# Designing a nanobody against an L,D-transpeptidase

The target is the catalytic domain of an L,D-transpeptidase from Bacillota.

Target sequence: MTIRVYKAQRALEAWRDGRCVLRAGVSLGPGAAEGRKLREGDLRTPEGGYFVCAKNASSKYYLSLGISYPNARDAREGFARGEITGEQLEAIISAEIGRRRPDWDTPLGGFVMIHGEHPGGRTGDWTAGCAALKNADMRALFEMAEIGDEVEILP

Starting nanobody sequence: QVQLQESGGGLVQAGGSLRLSCTTSGLTLSNYILSWFRQAPGEEREFVGAIFGSGDITDYADSVKGRFTISRDNAKNTFYLQMNSLKTEDTAVYYCAAKDKKSPATYTGSGYWGQGTQVTVSS

Here is the predicted structure of the unmutated complex.
Amino acid sequence: MTIRVYKAQRALEAWRDGRCVLRAGVSLGPGAAEGRKLREGDLRTPEGGYFVCAKNASSKYYLSLGISYPNARDAREGFARGEITGEQLEAIISAEIGRRRPDWDTPLGGFVMIHGEHPGGRTGDWTAGCAALKNADMRALFEMAEIGDEVEILP
Amino acid sequence: QVQLQESGGGLVQAGGSLRLSCTTSGLTLSNYILSWFRQAPGEEREFVGAIFGSGDITDYADSVKGRFTISRDNAKNTFYLQMNSLKTEDTAVYYCAAKDKKSPATYTGSGYWGQGTQVTVSS
């Protein structure tokens, strides 16, 4: 299955066997329009090719799917900016090749999720860079999603 | 004293192949990220690819993936760029570089660079 997040449209689609099997609205963070995520704390949503690397049925935001940010491109660029070490870069690239969860504790940030609603009922661009769905949509997505499913995040 | 020197550049027809070498001295290659960059006239320097000195991990720019291969020979203190299926767009000065794996690459003095070798791909 492929999950597609369209940042400008505030939309998420799930695709299976060439068919769109889910279409939902998303809430992002206040940095979403400023470009793709570059580092911890920038409140931006990543752009590019990722995969589902974690599933958590016990989230404060209902259900969550962990996204494999940073990917190799994110890490190469972060290294070029001097924000991570070569050892951190190597580990992130190795995780992408092996389709494992990357190190989320580097200066590039991590813990980028697709998840359900804020428990206090917040709307608009309320996340710190994650993609938030209404709980009904998040439940439908979570039931279909598998570790390793492709996630494509588009401007 | 650390030195890097490129060799193997030259003129080649589109569709042809070249192998660049970067000969190093004063380095233990396994401790470094070994990389190739290129710069065409009037353009910014562009990442081409890298191999980690421990030997198992490579990374390539999308524009060269599947056509270029980086390898190394630690015993000869040399790493290579094999360029296949060359295009006129690959015309540039190619630079080799070695950067310490343990420090961030923010500083101009944090890595070592070769002087460059010209690659010209004719139609």

The site is a largely helical patch of the target, where hydrophobic Phe79, Leu89 and Ile93 lie among charged Arg76, Glu87 and Glu90. Residues are numbered sequentially along each chain, with no antibody numbering scheme.

All structures and binding outcomes here come from computation, not measurement. Each trial is compared with the parent sequence, meaning the best design so far.

## 1. How is predicted binding affected by K99E, K101N, S103L and P104F?

Negatively, and the variant has no reliable pose. In the parent's CDR3, Lys99 rests against the target's Phe79, while Ser103 and Pro104 only graze the surface. The binder's Lys101 forms a salt bridge with the target's Glu90 and backbone hydrogen bonds with Gly86 and Glu87. Removing positive charge near these glutamates may hurt, but no single change can be blamed.

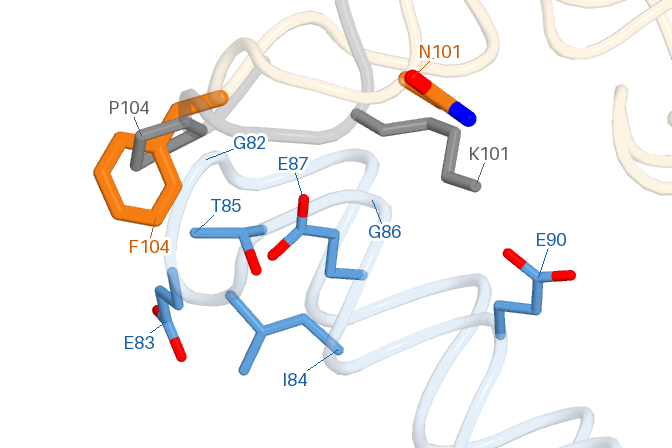
K101N and P104F near the target's Thr85, Gly86, Glu87 and Glu90, with old side chains gray, new ones orange and target residues blue. Dashes in these pictures mark polar contacts in a single prediction; only those that persist from model to model count as bonds in the text.

## 2. Does I57R compromise recognition of the target?

Yes, predicted recognition suffers. Ile57 in CDR2 lies against the target's Glu90, Ile93 and Ser94, whereas the arginine variant cannot be placed with confidence. A long, charged side chain probably suits Ile93 poorly, even with a glutamate nearby.

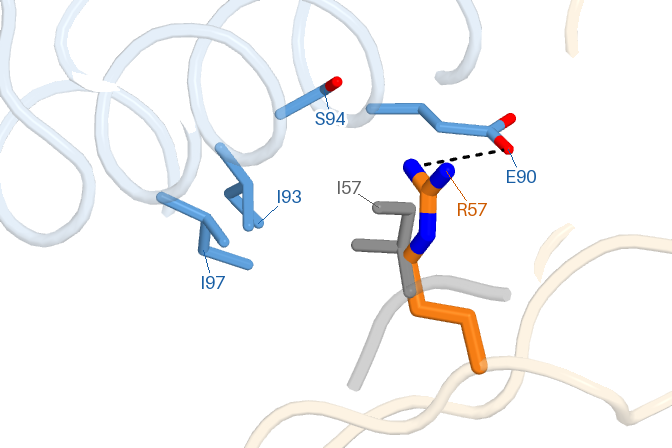
I57R beside the target's Glu90, Ile93 and Ser94.

## 3. F52Y with A105I: good idea or bad idea for binding?

Bad idea; predicted binding drops. Phe52 in CDR2 covers the target's Leu89, Glu90 and Ile93, and Ala105 in CDR3 just brushes Phe79 and Gly82. An added hydroxyl or a bulkier side chain might fit badly, but without a dependable pose the cause stays open.

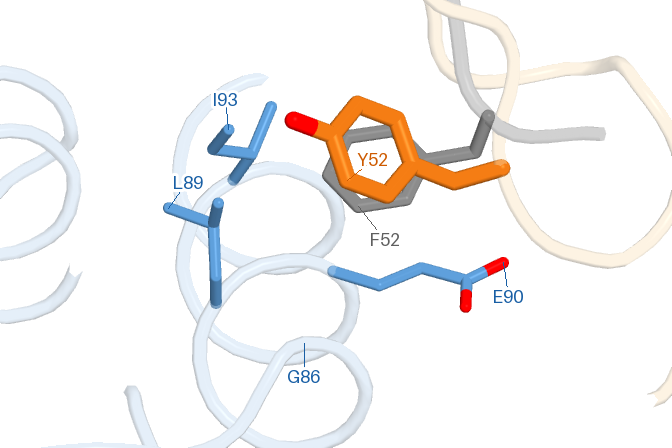
F52Y beside the target's Leu89, Glu90 and Ile93.

## 4. Would I33Y, F52Y, S103Q and P104Y disrupt binding?

Yes, binding is predicted to weaken, and no convincing pose emerges. Ile33 in CDR1 normally sits against the target's Phe79 and Gly86. All the replacements are larger, so crowding is plausible. F52Y is shared with the previous trial, though neither isolates it.

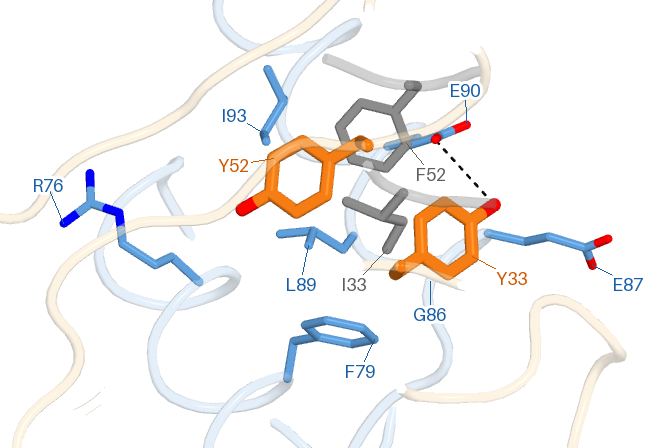
F52Y and I33Y near the target's Phe79, Gly86, Leu89 and Ile93.

## 5. What does F52R do to predicted binding?

It weakens it, leaving the pose uncertain. Arginine puts a flexible, charged group where the binder's aromatic ring meets the target's Leu89 and Ile93. That hydrophobic surface seems to matter more than a possible pairing with Glu90.

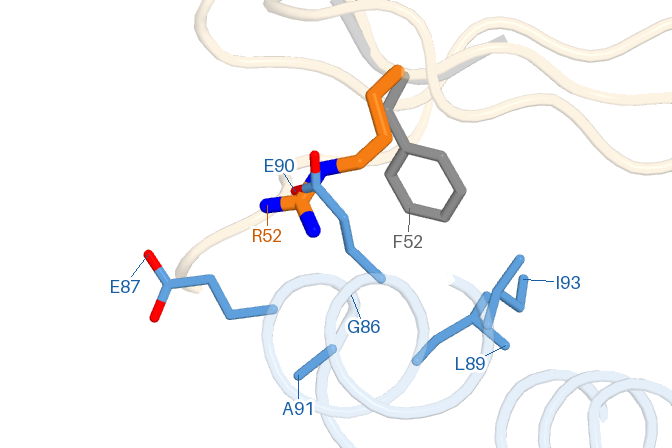
F52R laid onto the earlier design's pose, near the target's Leu89, Glu90 and Ile93.

## 6. Does G55S compromise recognition of the target?

No, predicted recognition improves greatly. Gly55 in CDR2 makes no lasting contact, while serine hydrogen-bonds to the target's Glu90. A small hydroxyl donor suits a carboxylate and adds little bulk, which probably explains the gain. Ser55 joins the parent sequence.

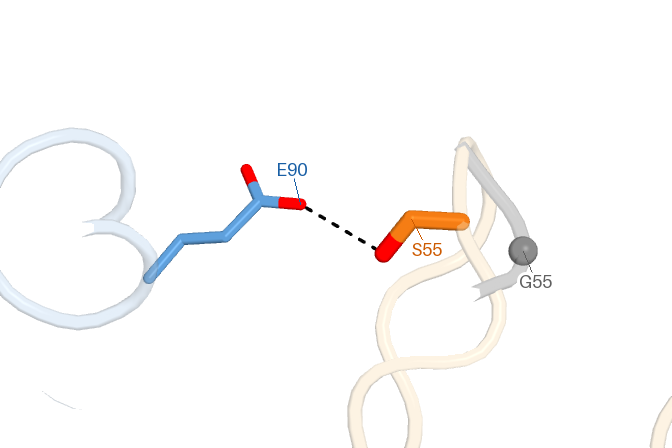
G55S beside the target's Glu90.

## 7. Is T106V a good or bad idea for binding?

A good one; predicted affinity rises. Neither threonine nor valine at this CDR3 position touches the target consistently, so the contacts do not explain the gain. Val106 is carried forward.

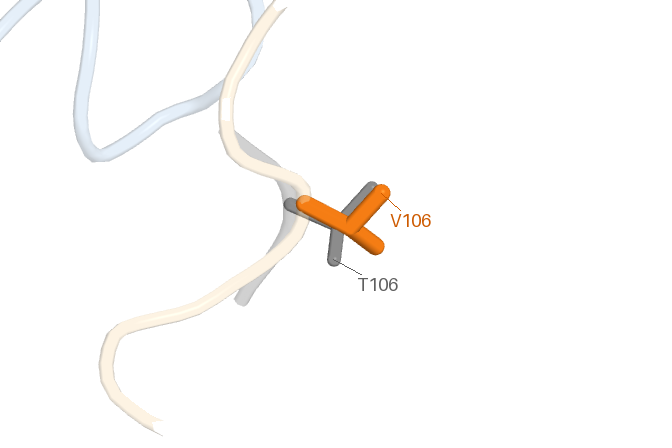
T106V, with no target residue close enough to draw.

## 8. Would S54E, I57V, K99V and V106T disrupt binding?

No, together they enhance predicted binding. In CDR2, Ser54 by now only skims the target's Glu90, and Glu54 makes no steady contact. Val57 keeps the contacts with Glu90 and Ile93 but gives up Ser94.

In CDR3, Val99 meets the target's Phe79 as lysine did, and the restored Thr106 lightly touches Ala80, Arg81 and Gly82. The binder's Tyr107 also settles against Phe79. More hydrophobic cover for that ring may help, although credit belongs to the set, which becomes part of the parent sequence.

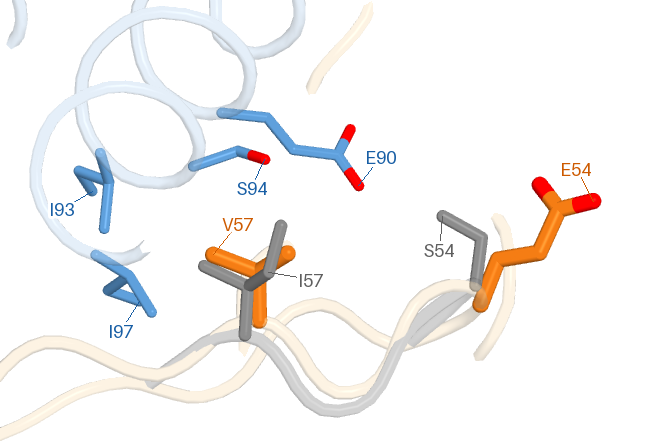
I57V and S54E near the target's Glu90, Ile93 and Ser94.

## 9. How is predicted binding affected by F52V?

Very negatively. The binder's Phe52 spans the target's Leu89, Glu90 and Ile93, but valine reaches only Glu90, and the binder's Val57 loses its own contact with Glu90. Read alongside F52R, this suggests that position 52 needs both size and hydrophobicity.

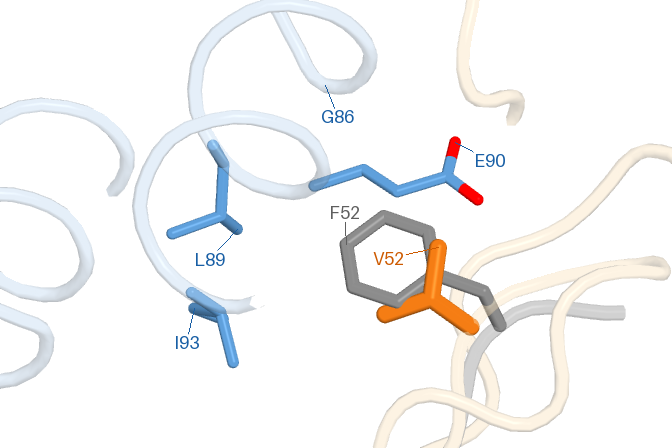
F52V beside the target's Leu89, Glu90 and Ile93.

## 10. Does N31S compromise recognition of the target?

No, predicted recognition is essentially unaffected. This CDR1 position has no stable contact with the target as either asparagine or serine. The parent sequence keeps Asn31.

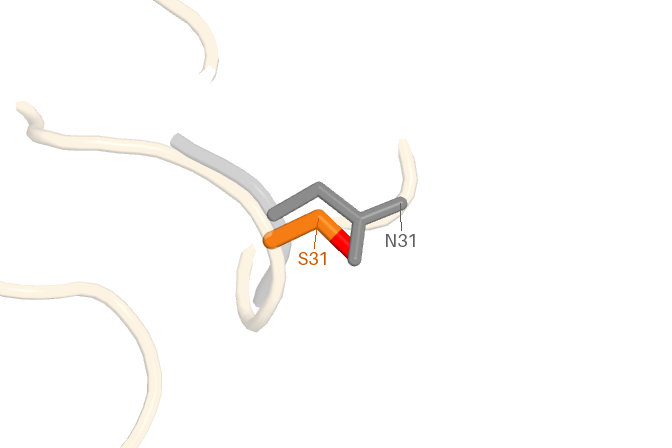
N31S, with no target residue near enough to show.

## 11. I33V with S55N: good idea or bad idea for binding?

Bad idea; predicted binding drops sharply. The binder's Val33 preserves isoleucine's contact with the target's Phe79 and adds Gly86. Asn55, however, loses the hydrogen bond that serine makes to the target's Glu90. That loss is the likelier cause, although the changes are not separated.

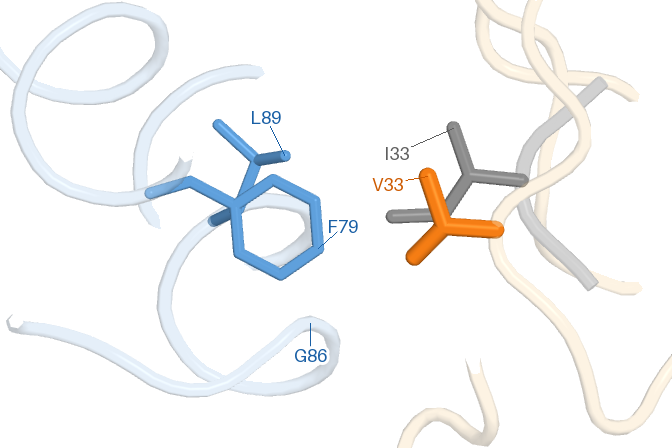
I33V near the target's Phe79, Gly86 and Leu89.

## 12. Would K101S disrupt binding?

Yes, predicted binding weakens. The binder's Lys101 lies along the target's Gly86 and Glu87, bonds to their backbone and pairs with Glu90. Serine, short and uncharged, retains only a faint touch on Gly86 and Glu87. A new contact between the binder's Thr106 and the target's Ala80 apparently cannot compensate.

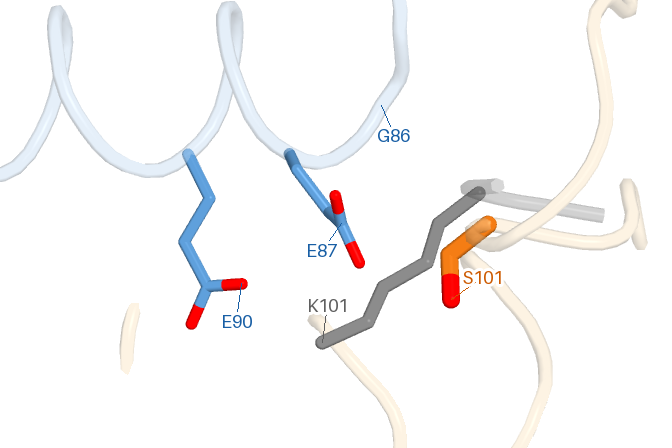
K101S beside the target's Gly86, Glu87 and Glu90.

## 13. How is predicted binding affected by I33V, S55E, P104T and A105G?

It isn't, really. The binder's Val33 again meets the target's Phe79 and Gly86. Thr104 adds the target's Ile84 to proline's contact with Thr85, and Gly105, like alanine, only brushes Phe79 and Gly82.

Glu55 gives up the hydrogen bond to the target's Glu90, but the binder's Gly53 backbone now supplies one, and Val57 reaches the target's Ser94. These gains may offset the loss, so Ser55 appears replaceable in some settings. The parent sequence stays as it is.

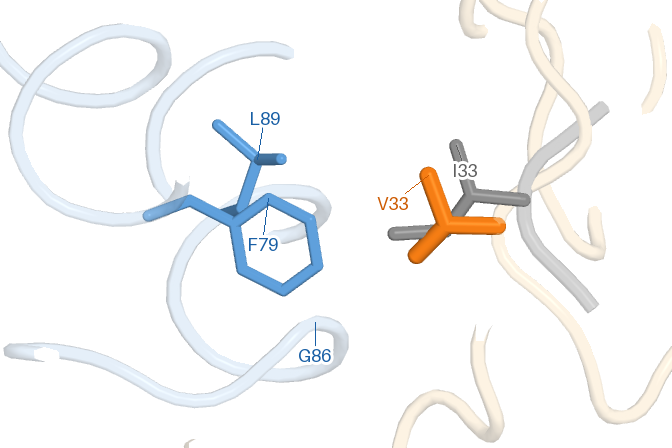
I33V alongside the target's Phe79, Gly86 and Leu89.

## 14. Do T58Q and P104S compromise recognition of the target?

No, predicted recognition improves. Gln58 in CDR2 grazes the target's Ile93 and Ile97 just as threonine does, while Ser104 in CDR3 loses proline's contact with Thr85. The contacts offer no explanation for the gain. Both changes are carried forward.

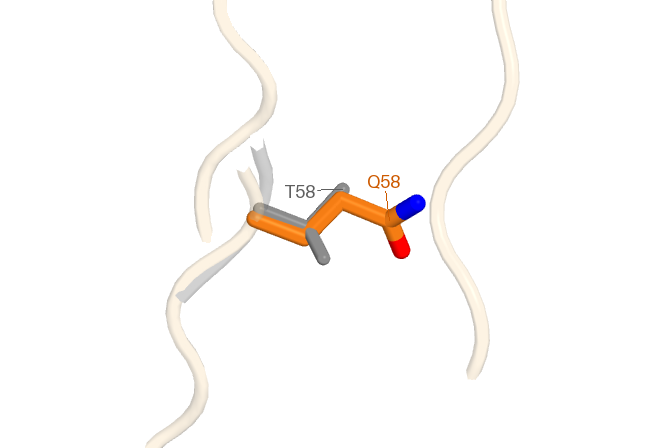
T58Q, with no target residue close enough to draw.

## 15. Is K101S a good or bad idea for binding in this parent sequence?

A bad one; predicted binding drops. This time the binder's Ser101 keeps the backbone hydrogen bonds to the target's Gly86 and Glu87, and Thr106 again gains Ala80. The close packing against Gly86 and Glu87 and the salt bridge to Glu90 still disappear. This points to the lysine side chain itself as valuable.

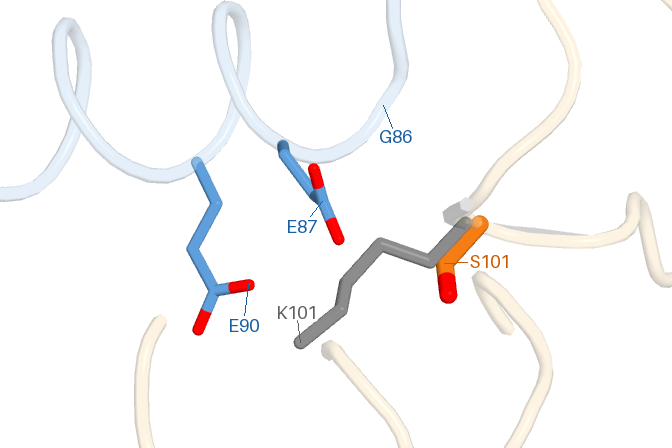
K101S near the target's Gly86, Glu87 and Glu90.

## What does this target want from a binder?

The best design comes from trial 14. It carries S54E, G55S, I57V, T58Q, K99V and P104S, has a confidently modelled interface and is predicted to bind far better than the start.

Final sequence: QVQLQESGGGLVQAGGSLRLSCTTSGLTLSNYILSWFRQAPGEEREFVGAIFGESDVQDYADSVKGRFTISRDNAKNTFYLQMNSLKTEDTAVYYCAAVDKKSSATYTGSGYWGQGTQVTVSS

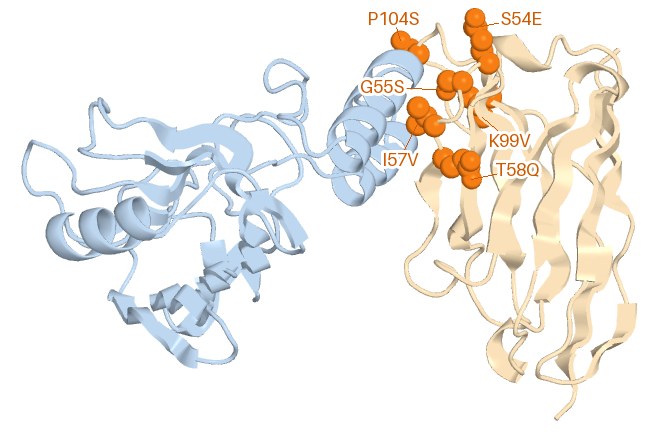
The final complex, with the target pale blue, the binder pale orange and side chains that differ from the start as orange spheres.

The predictions favor polar partners for the target's Glu90: a long, positive side chain at binder position 101 and a hydrogen-bond donor in CDR2, best supported as Ser55. The backbone of Lys101 also bonds to the target's Gly86 and Glu87, and the binder's Lys102 leans on Glu87.

Around these, the predictions favor hydrophobic cover: phenylalanine at binder position 52 over the target's Leu89 and Glu90, and a branched aliphatic residue at 57 against Ile93. The binder's Ile33, Val99 and Tyr107 gather around the target's Phe79. The target's Arg76 meets the binder's Phe47 and forms a salt bridge with Asp59, though no trial tests either position.

The predictions argue against arginine at binder positions 52 or 57, shrinking Phe52, trading Lys101 for serine, and removing the Ser55 hydrogen bond without a substitute. Combinations that add bulk at positions 103 to 105 also fare poorly, though always alongside other changes.